Designing a nanobody against a maleate cis-trans isomerase family protein

A protein surface that mixes oily side chains with polar and charged ones poses a chemical puzzle. Covering the oily parts releases water, which is favorable, but burying a polar group is costly unless it finds a new partner. Our target, a maleate cis-trans isomerase family protein from Actinomycetes, offers such a surface where a helix meets a loop, and the binder is a 117-residue nanobody. Every structure and effect described here comes from a computed prediction, and none is measured.

Target sequence (possibly one domain of the protein): MATGAEACERALKLYGARRIGVVTPYQPIGDANVVRFFGEIGFEVTKIEGLKCPTAVSIAHVTEDELRRAILAVDGPEVDAIVQCGTNLSMVRLADEAERWLGKPVIAINAATWWMALRENGIREKVYGAGSLLREY

Starting nanobody: QVQLVESGGGLVQPGGSLRLSCAASRSISNYILLGWYRQAPGKERESVASHYGGGDIDYADSVKGRFTISRDNAKNTVYLQMNSLKPEDTAVYYCTTLLDSERRASWGQGTQVTVSS

Numbering runs sequentially along each chain, with no antibody scheme. The target's helix presents Trp114, Ala117, Leu118 and Asn121, and the loop adds Ile123, Glu125 and Val127. The nanobody meets them with its three binding loops, CDR1 to CDR3, and part of its framework. Each trial makes one mutation in the current lead, initially the starting nanobody.

Q: What is D56L likely to do to binding?

A: Likely enhance it. The binder's Asp56, in CDR2, forms a salt bridge with target Arg93. Leucine gives that up and only grazes the target's Val127, Tyr128 and Ala130. An exposed salt bridge often earns little, so an uncharged side chain may suit this largely nonpolar edge better. D56L joins the current lead.

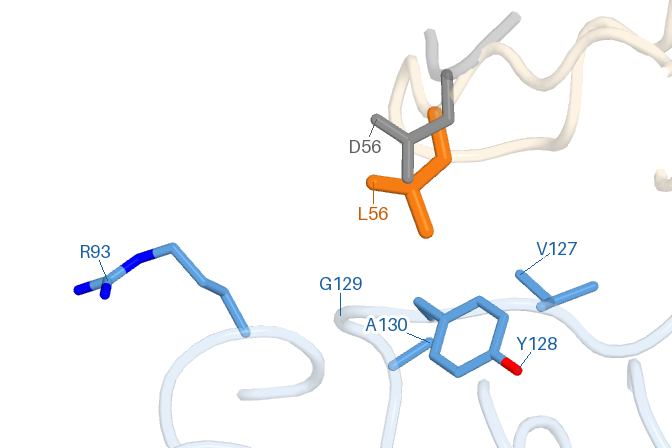
D56L near Arg93, Val127, Tyr128 and Ala130, with the old side chain gray, the new one orange and target residues blue. Each close-up shows one of several predicted models, with close polar atoms joined by dashes; the text follows the consensus of the predictions, so the two can differ.

Q: Is there any binding benefit from R103N?

A: None, it is a severe predicted liability. In CDR3, Arg103 pairs with target Glu120 and hydrogen-bonds through its backbone to target Asn121. With asparagine, the model cannot place the nanobody reliably. The short, neutral side chain presumably lacks the reach and charge that suit this spot.

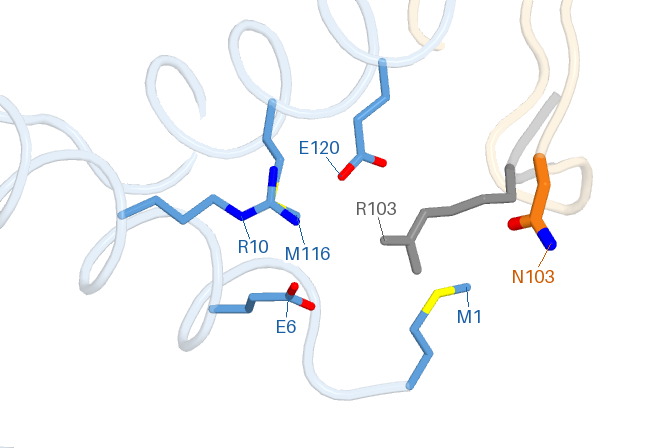
R103N with target Glu6, Arg10, Met116 and Glu120.

Q: Is I32P a gain-of-affinity substitution?

A: No, predicted affinity falls sharply. Ile32 in CDR1 rests against the target's Trp114 and Leu118, and the proline variant has no dependable binding pose. Proline probably covers less of that oily pair and may also bend the loop.

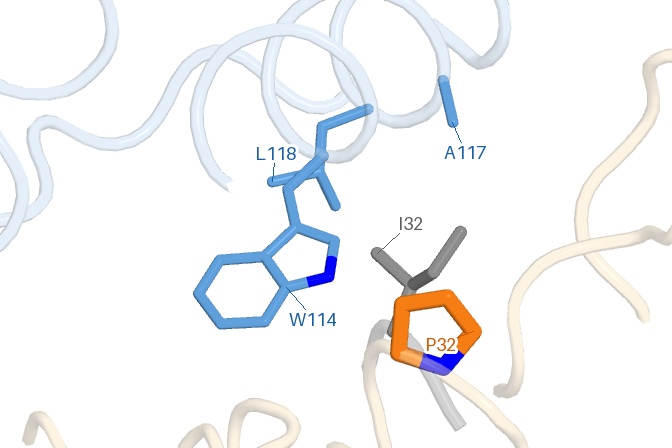
I32P laid onto the earlier design's pose, beside target Trp114, Ala117 and Leu118.

Q: Is the A105E variant predicted to bind more tightly than the current lead?

A: No, modelled binding is far weaker. Ala105 in CDR3 sits against target Asn121 and makes a backbone hydrogen bond to it. Glutamate leaves the docking uncertain, perhaps because such close quarters cannot accommodate a long, charged group.

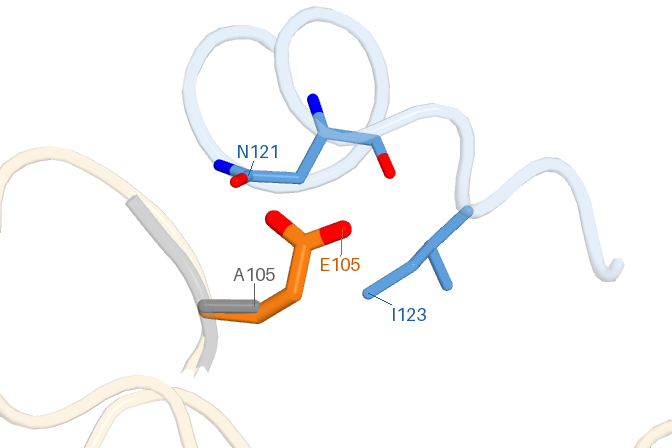
A105E overlaid on the earlier design's pose, with target Asn121 and Ile123.

Q: Does the A105P variant gain or lose affinity?

A: It loses a great deal of predicted affinity. Pro105 still lies against target Asn121, but the backbone hydrogen bond is gone, as fits a residue with no amide hydrogen. The binder's Leu56 gains contact with target Ala130, while Tyr37 loses its packing on target Glu125, Leu98 its packing on target Leu118, and Arg103 its salt bridge. Taken with A105E, this suggests the position needs a small side chain and an ordinary backbone.

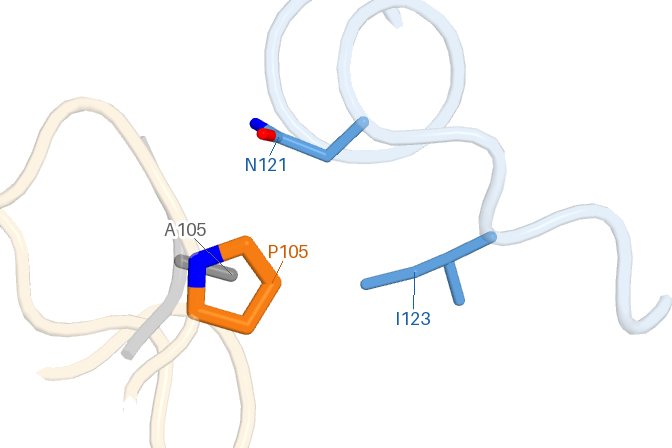
A105P beside target Asn121 and Ile123.

Q: What is the likely effect of G53L on binding?

A: It likely diminishes it. Gly53 in CDR2 only brushes target Trp114, whereas leucine packs against it. The added contact does not explain the loss, though leucine might favor a less suitable loop shape.

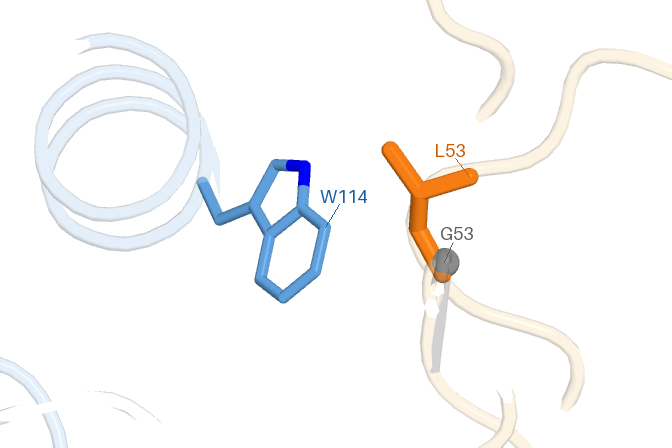
G53L next to target Trp114.

Q: Does I32T bring any binding benefit?

A: None, the predicted cost is heavy. Threonine branches like isoleucine but is smaller and carries a hydroxyl. Ile32's fit against target Trp114 and Leu118 gives way to an unresolved pose. Both replacements tried here point to a need for a sizeable hydrocarbon side chain.

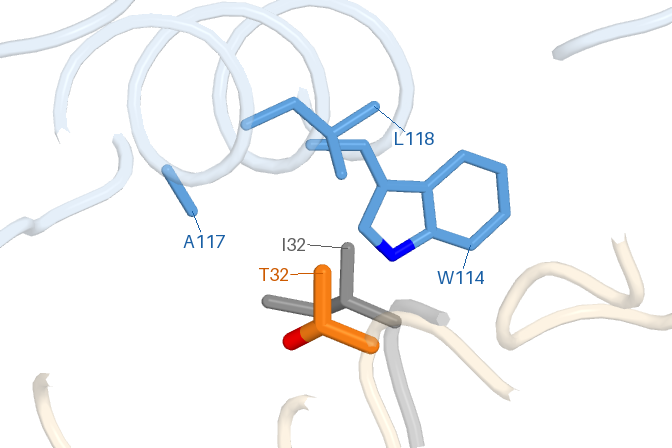
I32T with target Trp114, Ala117 and Leu118.

Q: Does R103Y count as a gain-of-affinity substitution?

A: No, it reduces predicted affinity. Tyrosine keeps the backbone hydrogen bond to target Asn121 but cannot form arginine's salt bridge with target Glu120. The drop is smaller than with asparagine, so a large side chain may partly stand in for arginine.

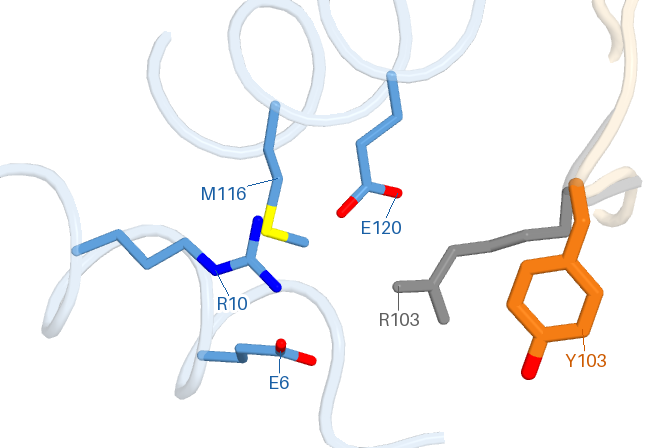
R103Y among target Glu6, Arg10, Met116 and Glu120.

Q: Is the Y52E variant expected to hold the target more tightly than the current lead?

A: No, computed binding is much weaker. In the current lead, Tyr52 of CDR2 lies across the target's Leu118 and Val127. Glutamate yields no trustworthy complex. It plausibly fares badly because it trades a broad ring for a negative charge beside oily residues and near target Glu125.

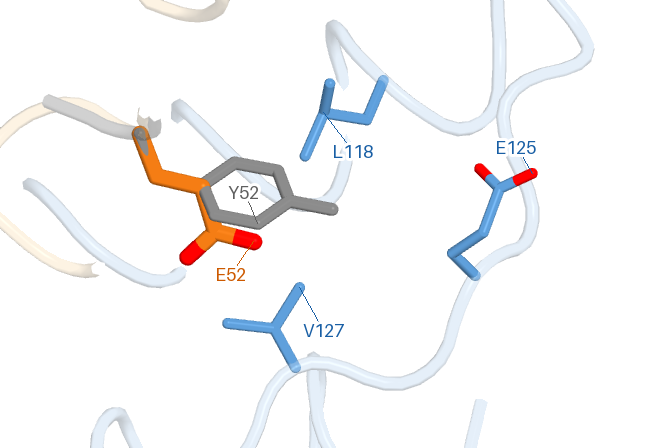
Y52E placed on the earlier design's pose, near target Leu118, Glu125 and Val127.

Q: Is affinity gained or lost with Y52P?

A: It is lost, by a wide predicted margin. Proline adds no charge, yet without Tyr52's contacts to target Leu118 and Val127 the pose is again unsettled. Its small ring probably cannot span those two residues, and it may distort the backbone too.

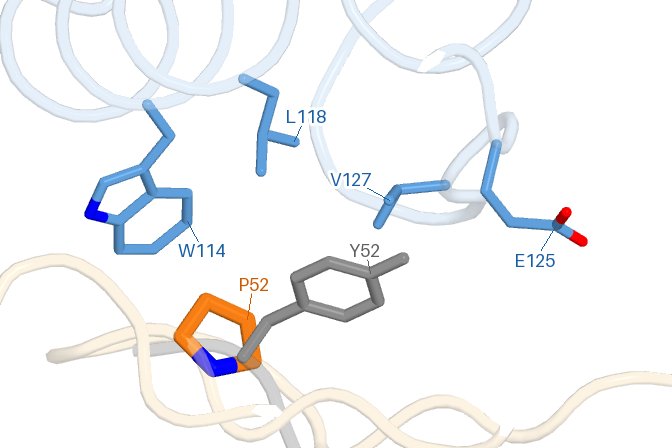
Y52P with target Trp114, Leu118, Glu125 and Val127.

Q: What is L98A likely to do to binding?

A: Likely diminish it greatly. Leu98 in CDR3 nestles against the target's Ala117, Leu118 and Asn121. With alanine, no convincing binding mode emerges. Trimming the side chain to a methyl group presumably leaves a gap over the helix.

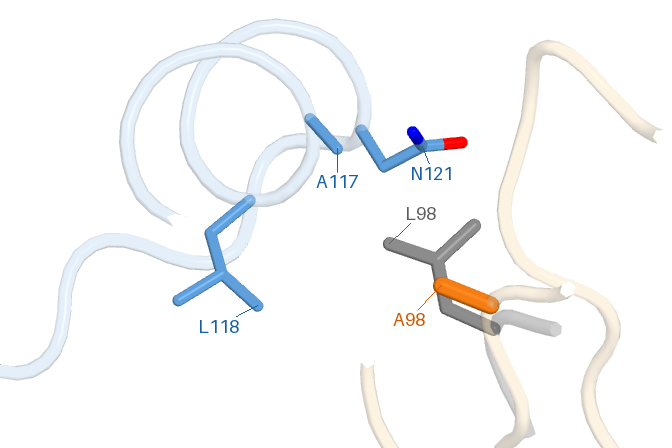
L98A facing target Ala117, Leu118 and Asn121.

Q: Any binding benefit from R104Y?

A: No benefit and no harm are predicted. Arginine and tyrosine at this CDR3 position both make only glancing contact with target Asn121, so the side chain seems to matter little. The current lead keeps Arg104.

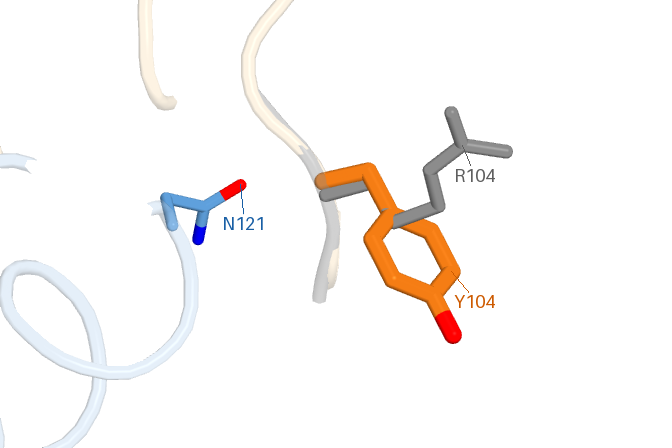
R104Y near target Asn121.

Q: Is G54K an affinity-raising substitution?

A: No, modelled affinity drops steeply. Gly54 in CDR2 hardly reaches target Trp114, yet lysine leaves the model unsure of the complex. So light a contact cannot explain this. The loop may need glycine's backbone freedom, or may lack room for lysine.

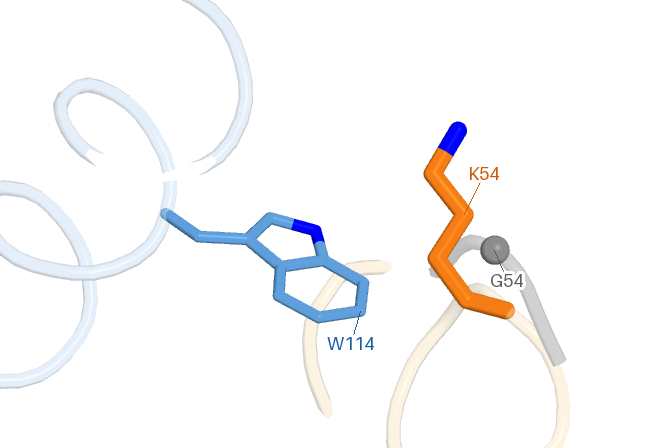
G54K beside target Trp114.

Q: Should the Y52N variant bind more tightly than the current lead?

A: No, predicted binding is far weaker. Small, polar asparagine replaces the ring that covers target Leu118 and Val127, and no firm pose results. Acidic, cyclic and neutral polar replacements all fare badly, which suggests that tyrosine's broad surface is what counts.

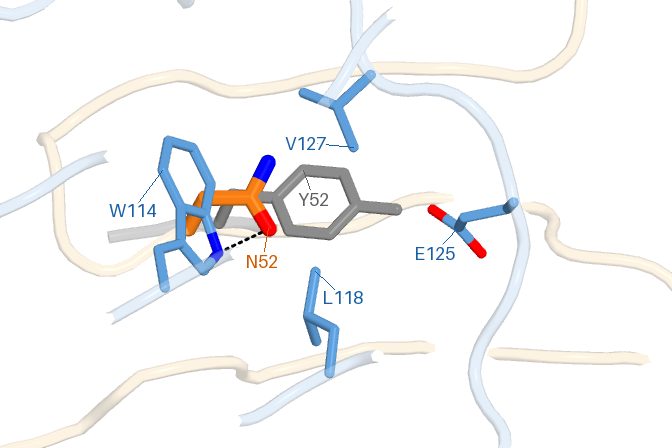
Y52N with target Trp114, Leu118, Glu125 and Val127.

Q: Does the G53P variant gain or lose affinity?

A: It gains predicted affinity. Proline turns glycine's faint contact with target Trp114 into real packing. Leucine also packs there and does worse, so contact alone is not the answer. Proline's compact ring may sit better against the tryptophan while holding CDR2 in a useful shape. G53P joins D56L in the current lead.

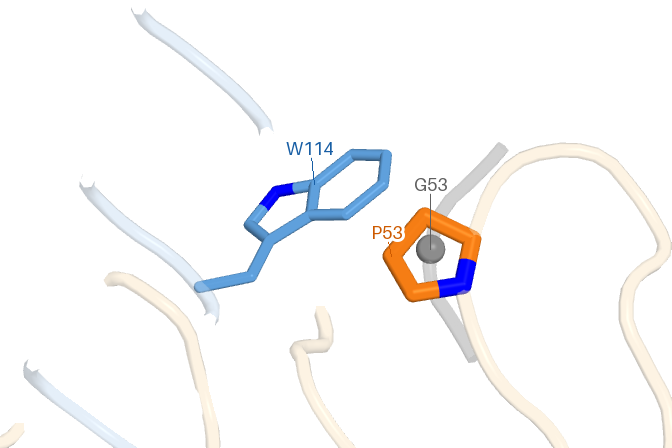
G53P next to target Trp114.

Q: What is S101D likely to do to binding?

A: Likely nothing. Neither serine nor aspartate at this CDR3 position makes lasting contact with the target, so the new charge probably just faces water. Ser101 stays.

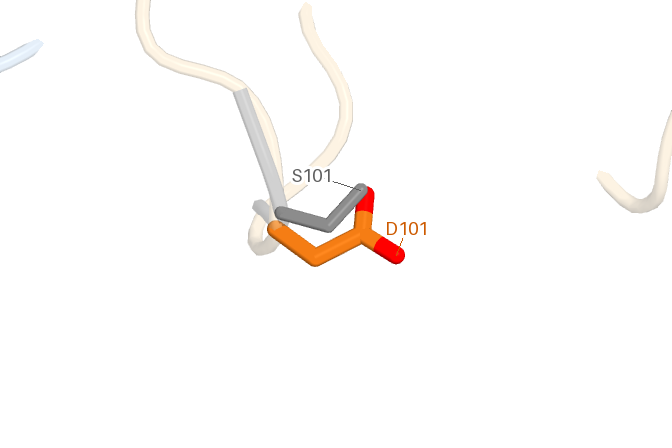
S101D, with no target residue close enough to be drawn.

Q: Is there a binding benefit from D58S?

A: Yes, a predicted benefit. Asp58 in CDR2 lightly touches target Lys126, and serine has no consistent target contact. The contacts do not account for the gain, although shedding a negative charge in the vicinity of target Glu125 could help. D58S is carried forward.

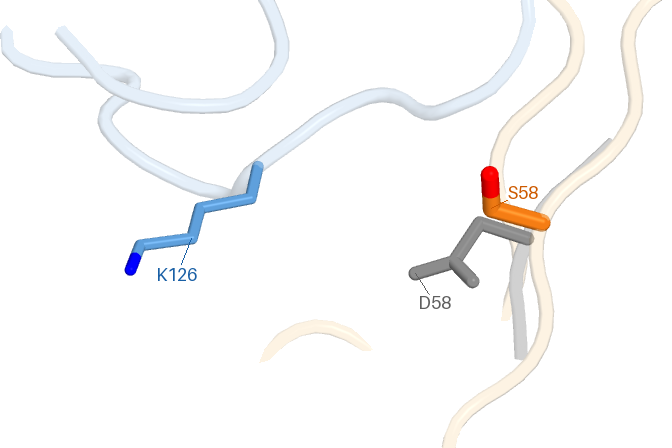
D58S near target Lys126.

The best design combines G53P, D56L and D58S, all in CDR2. Its predicted binding is far better than the starting nanobody's, and its interface is modelled with confidence.

Final nanobody: QVQLVESGGGLVQPGGSLRLSCAASRSISNYILLGWYRQAPGKERESVASHYPGGLISYADSVKGRFTISRDNAKNTVYLQMNSLKPEDTAVYYCTTLLDSERRASWGQGTQVTVSS

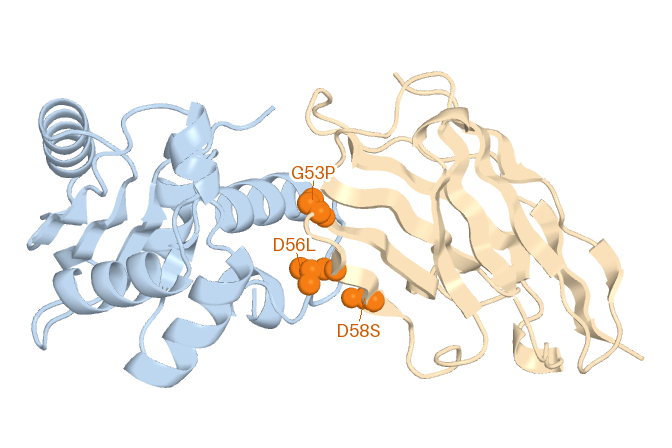
The whole final complex, with the target pale blue, the binder pale orange and the side chains that differ from the start as orange spheres.

The predictions favor a binder that covers the target's Trp114, Leu118 and Val127 with well-fitted nonpolar surface. That means bulky aliphatic side chains at binder positions 32 and 98, a broad aromatic ring at 52 and a compact proline at 53. The binder's Leu33 packs against target Leu118 and Ile123, and framework Tyr37 and Ser47 meet target Glu125, though no trial tests these three.

Target Asn121 is best served by backbone hydrogen bonds from binder positions 103 and 105, with a small alanine at 105. Arginine is the preferred residue of those tried at 103, although its salt bridge is absent from the final model. Uncharged residues are favored over the aspartates at 56 and 58, while 101 and 104 tolerate the changes tried. The predictions argue against smaller or more polar residues at 32, 52 and 98, against proline at 32, 52 or 105, and against leucine at 53, lysine at 54 or glutamate at 105.